A nanobody against an anti-sigma factor antagonist from Actinoplanes

The target is an anti-sigma factor antagonist from Actinoplanes, possibly one domain of it: MQVGTTPAVDGVITVHAAGELDMETVDLLDHGLRAALAVPGVTMVVADLAATSFCDSSGLNMLDRFYADATAEGVAFWLDPIHPAVRRVLEIAGMAQSLTRPSRSAG

The starting nanobody, numbered straight along its chain: EVQLVESGGGLVQPGGSLRLSCAASGGDSSLRSMGWFRQAPGKEREFVAAIYTSYGVAAYADSVKGRFTISADNSKNTAYLQMNSLKPEDTAVYYCAKRKPGNAIDWGQGTLVTVSS

In silico complex, binder last:
């Protein structure tokens, strides 16, 4: 699992994750997201999971917990883009609507 | 209202070290992050480091990774920036920052760091 973060642009930080998100790797992404949330002035964190090919229940639980914490801080969070395998898991778990919001171009 | 007071700036030779402190007092304590930004003359303010204190997790700009370390003492509402292996391009006014509810930011007054031979 590799995790990288882009510099903030207009209050948006993107965290990129590649590989498999499971019990052995979930802390790498969790810490990357928490580091992004720590930056003063951030208003949105986006997780780019296009290269994340697998996500189990530990990954889902971490994403759900981070979503709640970001919301409490007033910071928007969603996944964009998402590998099709992970999107399917989110849909089955009933989490897709909260974590995969339409882009501003749809507004 | 939160007041942020920076200290520890000064003149140092290339390769040297400095430790900056940022003490927060008063105001809103609901936020759990503190950070450092810097601004060189004629340039935009840029992010240096931040810490999410409840997790102890830090973020760094690529230009300072491996050289700078941010830490916090929550009992004192104080963040520290240890700056090692300083380079002339690190010369700037360093500002402490703390997020407020509603995405506003409290800024310190700044402390000047000059890296020059």
């Amino acid at each position: 699992m590799q995790v990288g973060t882009t510099p903030a642009v207009d209050g948006v930080i993107t965290v990129h994750a590649a590989g498999e998100l499971d019990m052995e790797t979930v802390d790498l992404l969790d810490h990357g997201l928490r580091a992004a949330l720590a930056v003063p002035g951030v208003t949105m964190v986006v997780a780019d999971l296009a290269a994340t090919s697998f996500c189990d229940s530990s990954g889902l639980n971490m994403l759900d917990r981070f979503y709640a914490d970001a919301t409490a801080e007033g910071v928007a969070f969603w996944l964009d883009p998402i590998h099709p395998a992970v999107r399917r898991v989110l849909e089955i778990a009933g989490m897709a609507q909260s974590l995969t919001r339409p882009s501003r171009s749809a507004g | 209202e939160v007041q942020l007071v920076e200290s520890g700036g000064g003149l140092v030779q290339p390769g040297g070290s400095l430790r900056l402190s940022c003490a927060a007092s008063g105001g809103d304590s609901s936020l759990r992050s503190m950070g450092w930004f810097r601004q060189a003359p004629g340039k935009e303010r840029e992010f240096v480091a931040a810490i999410y204190t409840s997790y102890g997790v830090a973020a760094y700009a690529d230009s300072v990774k491996g050289r700078f370390t941010i830490s916090a003492d929550n009992s004192k509402n104080t963040a520290y920036l240890q700056m090692n292996s300083l380079k002339p391009e690190d010369t700037a006014v360093y500002y402490c920052a703390k997020r407020k509810p509603g995405n506003a930011i409290d800024w310190g007054q700044g402390t000047l760091v000059t890296v020059s031979s």

Everything that follows, structures and outcomes alike, is computed rather than measured: each verdict on binding is a prediction that rests on how a model scores the interface.

Is binding better after Gly35→Val + Ala50→Asp + Tyr55→Lys, or not? In the starting design, Gly35 in CDR1 only grazes the target's Pro40, Ala50 in CDR2 rests on the target's Ala38 and Val39, and Tyr55, also in CDR2, stacks on the target's Arg34 and hydrogen-bonds to it. Not better: binding is predicted to be much worse, and the starting design remains the working design. The model finds no placement it trusts, so no new contacts can be read. One likely problem is charge, since Lys55 would bring a positive group towards the target's positive Arg34, but the three changes cannot be told apart.

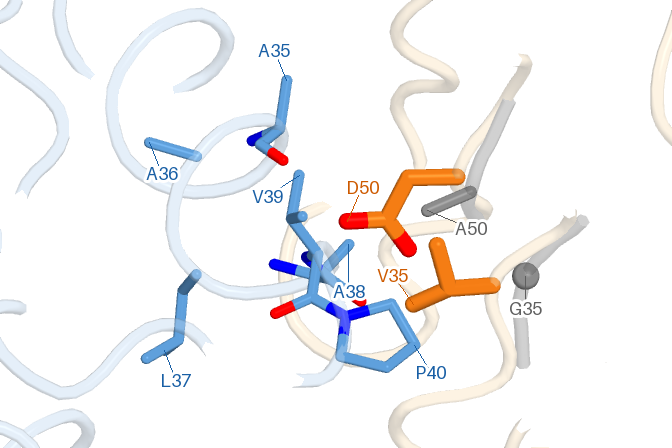
Ala50→Asp and Gly35→Val laid onto the earlier design's pose, with the old side chains gray, the new ones orange, and the target's Ala35, Ala36, Leu37, Ala38, Val39 and Pro40 in blue. Throughout, dashed lines are the polar contacts of just the one model drawn; the text counts only contacts that most of the models share.

True or false: with Lys100→Tyr, the nanobody no longer binds the target as well as the working design. Lys100 sits in CDR3 and has no steady contact with the target. True, by prediction, and by a wide margin; the change is dropped. Again the model offers no reliable pose. Because the old lysine touches nothing, lost contacts cannot explain the result. Perhaps the bulky ring disturbs the loop around it.

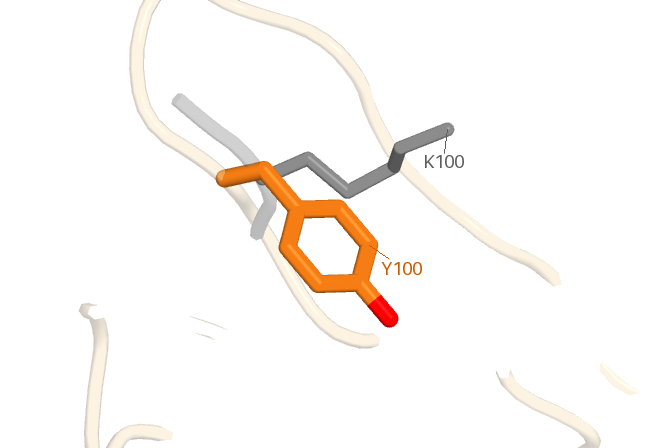
Lys100→Tyr laid onto the earlier design's pose, with no target residue close enough to be drawn.

What's the binding verdict on Ser33→Tyr? Ser33, in CDR1, is a small residue that packs on the target's Ala38 and hydrogen-bonds to that residue's backbone. Unfavorable: the mutant is predicted to bind far more weakly, and the working design stays as it is. No dependable pose emerges. Tyrosine keeps a hydroxyl group, so lost polarity is not the obvious fault; its much greater size probably is.

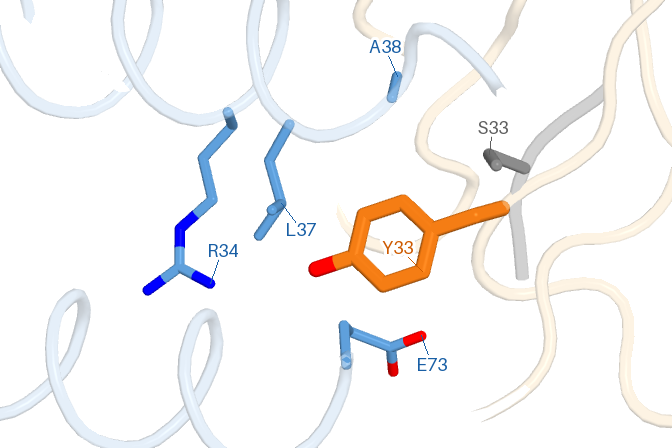
Ser33→Tyr, shown with the target's Arg34, Leu37, Ala38 and Glu73.

How does Tyr52→His + Ile105→Val change affinity for the target? Tyr52, in CDR2, lies against the target's Arg34, Leu37 and Ala38, while Ile105, in CDR3, covers the target's Pro40 and Gly41. It probably raises it, and this mutant becomes the working design. His52 keeps its hold on the target's Ala38 and gains both packing and a hydrogen bond at the target's Glu73. Val105 stays on Pro40 but leaves Gly41. Nearby, Tyr55 now reaches the target's Asp69 but loses its hydrogen bond to Arg34, and Arg99 loses one to the backbone of Val39. The new polar partnership between His52 and the acidic Glu73 may outweigh these losses, though the two changes were made together and share any credit.

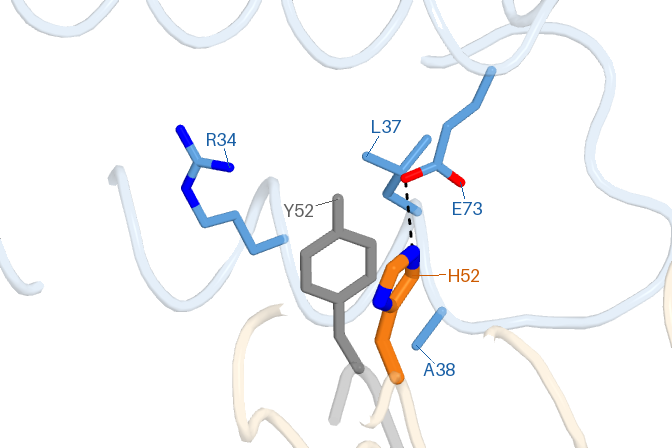
Tyr52→His, shown with the target's Arg34, Leu37, Ala38 and Glu73.

Should Lys100→Gly go into the affinity-maturation round? This is the CDR3 position where lysine reaches nothing steady on the target. Yes; it seems to boost binding, and the change is carried forward. Gly100 touches nothing either, and elsewhere one small packing contact is lost, so the contacts do not account for the gain. Since tyrosine fails here and glycine does well, the loop may simply favor having little bulk at this point.

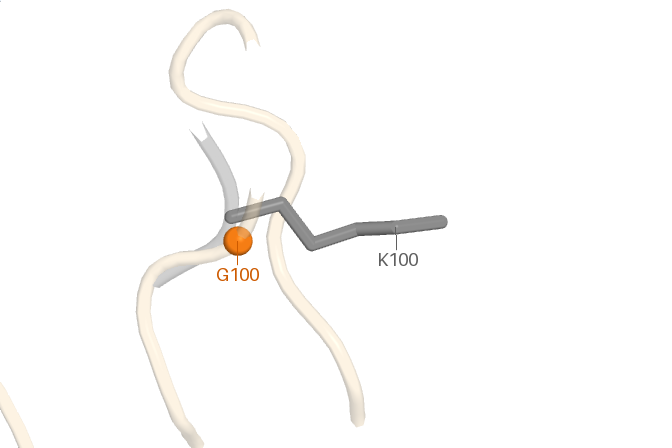
Lys100→Gly, with no target residue close enough to be drawn.

Consider Ser30→Asn + Ala58→Thr + Ala104→Lys. Does it raise, lower, or preserve binding to the target? Ser30 in CDR1 and Ala104 in CDR3 have no steady contact, and Ala58 in CDR2 only brushes the target's Ala35. It raises binding, according to the model, and all three changes join the working design. None of the new side chains gains a real contact of its own. What shifts is Asn103, the neighbor of Lys104: it leaves the target's Thr43, packs on Gly74 and hydrogen-bonds to the backbone of Val42. The benefit may therefore be indirect, and it cannot be assigned to any one of the three.

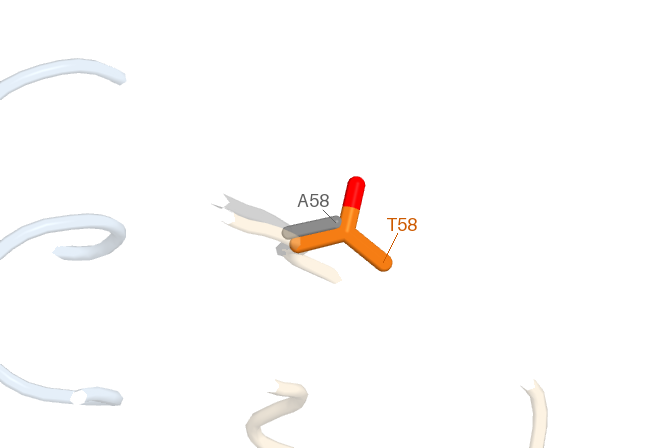
Ala58→Thr, with no target residue close enough to be drawn.

Is binding better after Ser33→Gly, or not? Ser33 still hydrogen-bonds to the backbone of the target's Ala38. Not. It's predicted to be worse, so serine stays. Gly33 merely skims the target's Ala38 and Pro40, and Asn103 loses its packing on Gly74. The likely reason is plain: glycine has no side chain with which to make the hydrogen bond.

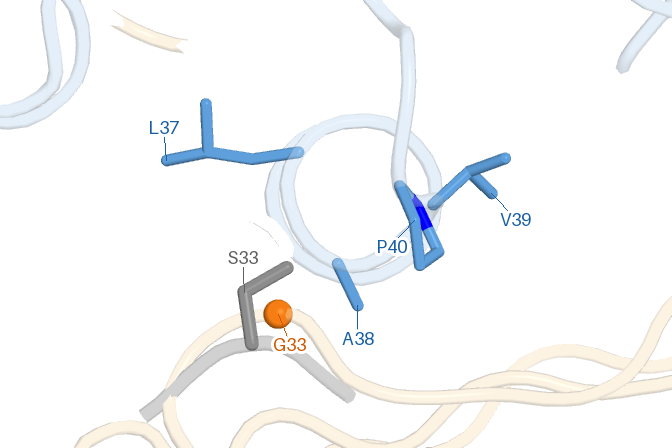
Ser33→Gly, shown with the target's Leu37, Ala38, Val39 and Pro40.

True or false: with Val57→Pro + Ala59→Pro, the nanobody no longer binds the target as well as the working design. Both residues are in CDR2. Val57 packs on the target's His31, Arg34 and Ala35, and Ala59 on Ala35. True; it is expected to bind less well, and neither change is kept. Yet both prolines hold the same contacts as the residues they replace, and the only listed loss is that of framework Phe37 from the target's Pro40. Proline restricts the backbone, which may strain this strand of the interface, but the contacts alone do not settle it.

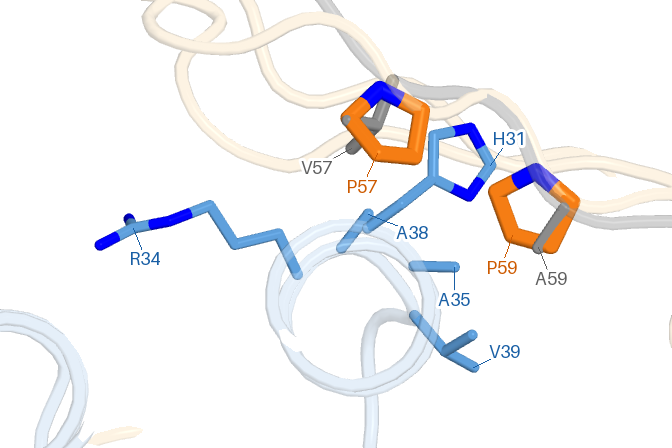
Val57→Pro and Ala59→Pro, shown with the target's His31, Arg34, Ala35, Ala38 and Val39.

What's the binding verdict on Ser33→Asn + Met34→Ala + Tyr55→Phe? Ser33 holds the backbone of the target's Ala38, Met34 beside it in CDR1 grazes Ala38 and Pro40, and Tyr55 packs on the target's Arg34 and Asp69. Unfavorable: much weaker binding is predicted, and the working design is unchanged. Even so, Asn33 keeps the hydrogen bond, and Phe55 swaps Arg34 for Leu37 while staying on Asp69. Ala34 still skims Pro40. These contacts do not explain so large a drop; the loss of nonpolar bulk at position 34 is one possibility.

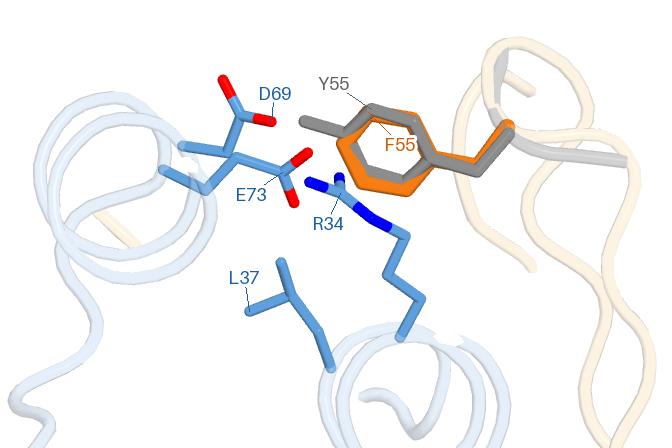
Tyr55→Phe, shown with the target's Arg34, Leu37, Asp69 and Glu73.

How does Ile51→Phe + Val57→Leu + Ala97→His change affinity for the target? Ile51 in CDR2 lightly touches the target's Ala38, Val57 packs on His31, Arg34 and Ala35, and Ala97 in CDR3 sits on Pro40. It probably lowers it, and severely; none of the three is adopted. The model cannot place this mutant with any confidence. Each change adds bulk, so crowding is a fair guess, though not which residue causes it.

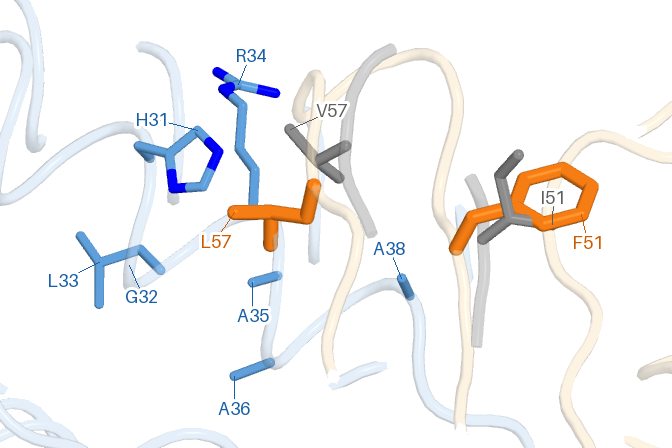
Val57→Leu and Ile51→Phe laid onto the earlier design's pose, with the target's His31, Gly32, Leu33, Arg34, Ala35, Ala36 and Ala38.

Should Ile51→Leu + Lys98→Val + Val105→Gln go into the affinity-maturation round? Ile51 just reaches the target's Ala38, Lys98 in CDR3 just reaches Pro40, and Val105 packs fully on Pro40. No; it seems to undermine binding badly, and the working design stands. Leu51 and Val98 touch what their predecessors touched, but Gln105 moves from Pro40 to Gly41. Around them, Ser33, His52 and Arg99 gain some packing, while Arg99 loses its hydrogen bond to the backbone of Val39 and Asn103 its packing on Gly74. A polar glutamine probably suits the nonpolar Pro40 less well than valine does, but the other two changes may contribute.

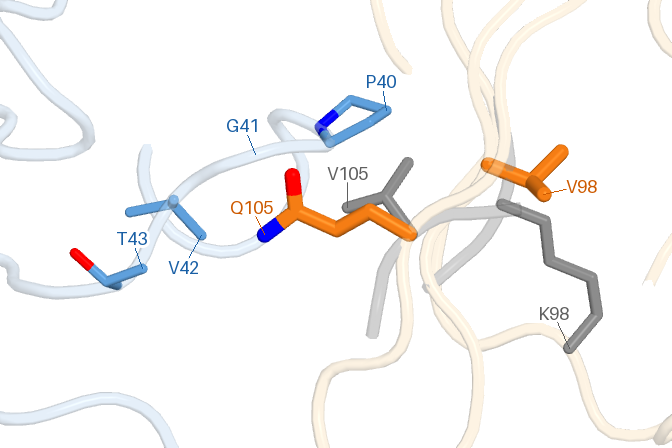
Val105→Gln and Lys98→Val, shown with the target's Pro40, Gly41, Val42 and Thr43.

Consider Leu31→Met + Ser33→Asn + Tyr55→Phe. Does it raise, lower, or preserve binding to the target? Leu31, in CDR1, has no steady contact; Ser33 hydrogen-bonds to the backbone of the target's Ala38; Tyr55 packs on Arg34 and Asp69. It raises binding, the model predicts, and this mutant becomes the working design. Asn33 keeps the hydrogen bond, and Phe55 keeps both its contacts while adding Leu37, a good match for a nonpolar ring. Arg32 also forms a salt bridge with the target's Glu73, while Ala50 loses Val39. Asn33 and Phe55 were both in the earlier mutant that failed with Met34→Ala, so suspicion there falls on position 34, though Leu31→Met differs too.

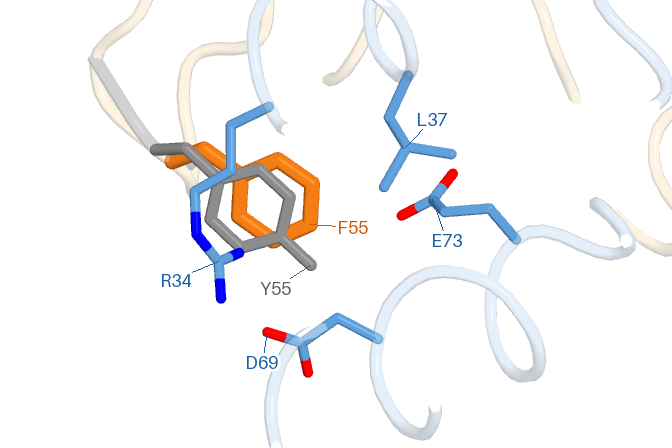
Tyr55→Phe, shown with the target's Arg34, Leu37, Asp69 and Glu73.

Is binding better after Val57→Ala + Ala59→Gly, or not? Val57 now packs on the target's His31 and Arg34, and Ala59 on Ala35. Not. It's predicted to be far worse, and both residues stay as they were. No trustworthy pose is found. Both changes trim nonpolar surface that lies on the target, which probably weakens the packing here.

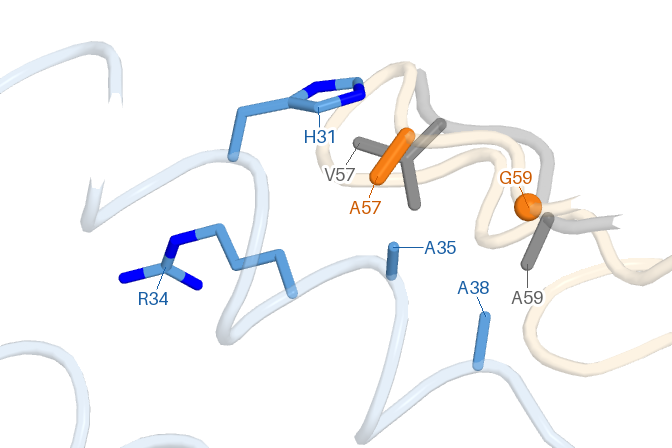
Val57→Ala and Ala59→Gly, shown with the target's His31, Arg34, Ala35 and Ala38.

True or false: with Thr58→Leu, the nanobody no longer binds the target as well as the working design. Thr58 only brushes the target's Ala35. False; it is predicted to bind about as well, though the change is not carried forward. Leu58 skims His31 as well as Ala35, while His52 loses its packing on Ala38. A side chain that makes such slight contact probably has little influence either way.

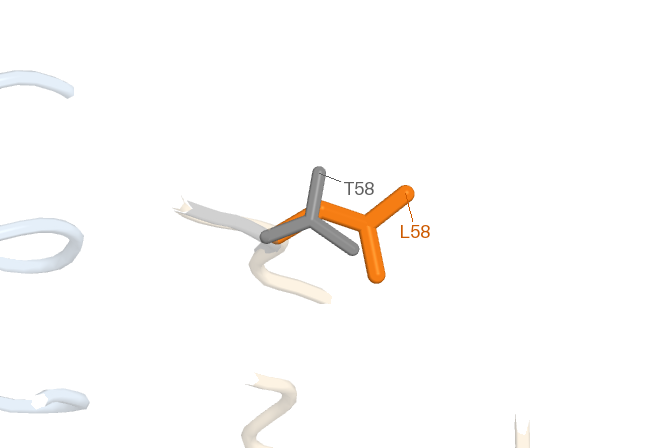
Thr58→Leu, with no target residue close enough to be drawn.

What's the binding verdict on Asn33→Val + Met34→Tyr + Ala59→Phe? Asn33 hydrogen-bonds to the backbone of the target's Ala38, Met34 grazes Pro40, and Ala59 packs on Ala35. Unfavorable: binding is predicted to be far weaker, and the working design is kept. The model reaches no firm pose. Valine's side chain cannot form the hydrogen bond that asparagine makes, which may be part of the trouble, but the two larger residues are equally open to blame.

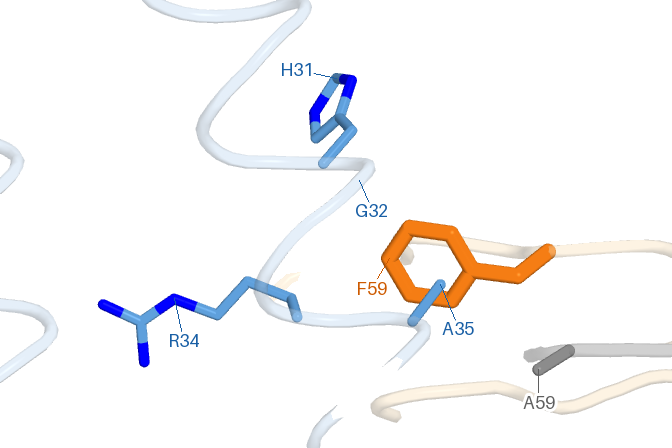
Ala59→Phe, shown with the target's His31, Gly32, Arg34 and Ala35.

How does Gly35→Trp change affinity for the target? Gly35 barely meets the target's Pro40. It probably lowers it, by a large amount, and glycine remains. Once more there is no pose to rely on. This change stands alone, so the result belongs to position 35, where tryptophan's bulk is the likely obstacle.

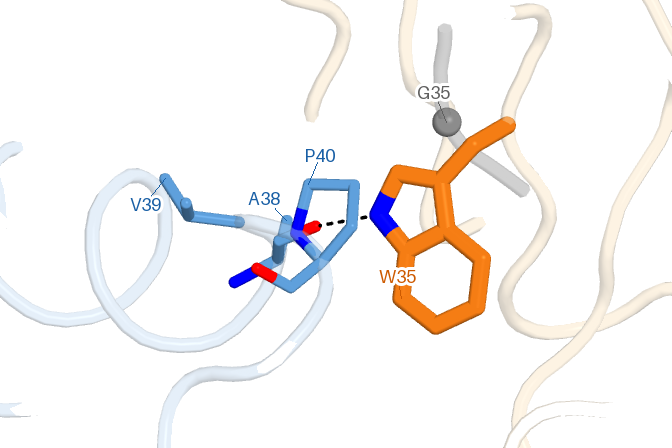
Gly35→Trp, shown with the target's Ala38, Val39 and Pro40.

Should Thr58→Phe + Arg99→Trp go into the affinity-maturation round? Thr58 brushes the target's Ala35, while Arg99, in CDR3, hydrogen-bonds to the backbone of Leu37 and Val39 and forms a salt bridge with Glu73. No; it seems to undermine binding severely, and neither change is taken up. No confident placement results. Tryptophan carries no positive charge, so it cannot replace the salt bridge, though Phe58 may also do harm.

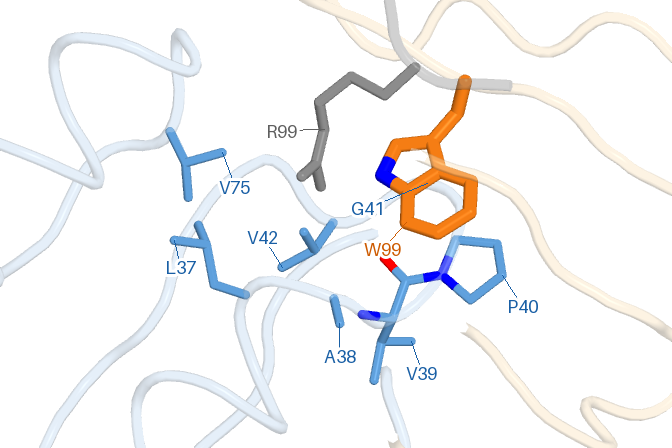
Arg99→Trp, shown with the target's Leu37, Ala38, Val39, Pro40, Gly41, Val42 and Val75.

Which design comes out best overall? It is the mutant that brought in Met31, Asn33 and Phe55, on top of the earlier accepted changes. It is predicted to bind far better than the starting design, with a confident interface: EVQLVESGGGLVQPGGSLRLSCAASGGDSNMRNMGWFRQAPGKEREFVAAIHTSFGVTAYADSVKGRFTISADNSKNTAYLQMNSLKPEDTAVYYCAKRGPGNKVDWGQGTLVTVSS

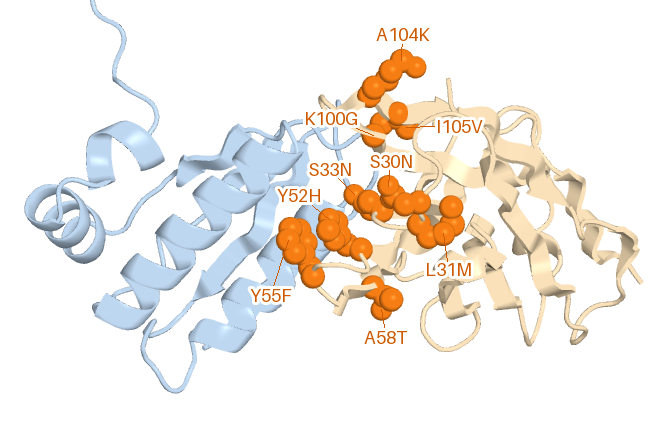
The whole final complex, with the target in pale blue, the nanobody in pale orange, and the side chains that differ from the start as orange spheres.

What, then, does this target want from a binder? The predictions favor a mostly nonpolar surface against the target's Ala35, Leu37, Ala38, Val39 and Pro40, with polar or charged groups aimed at its edges. Position 33 needs a modest side chain that can hydrogen-bond to the backbone of Ala38: serine and asparagine serve, glycine is worse, and tyrosine is far worse. Arg99 pairs with the acidic Glu73, as Arg32 and His52 do in the final model, and its one replacement, tested alongside another change, does badly. Position 55 suits an aromatic ring over Arg34, Leu37 and Asp69.

Val57 and Ala59 are best left alone, since every replacement tried there fails, though always in company. Position 105 appears to want a small nonpolar residue on Pro40. Position 35 should stay glycine, and position 100 does better with glycine than with lysine or tyrosine. Position 58 tolerates leucine. Phe37 and Phe47, which pack on Pro40 and Val39, were never varied, so their importance is only presumed. Above all, the predictions advise against bulk where the fit is close, and against giving up the hydrogen bond at Ala38 or the positive charge facing Glu73.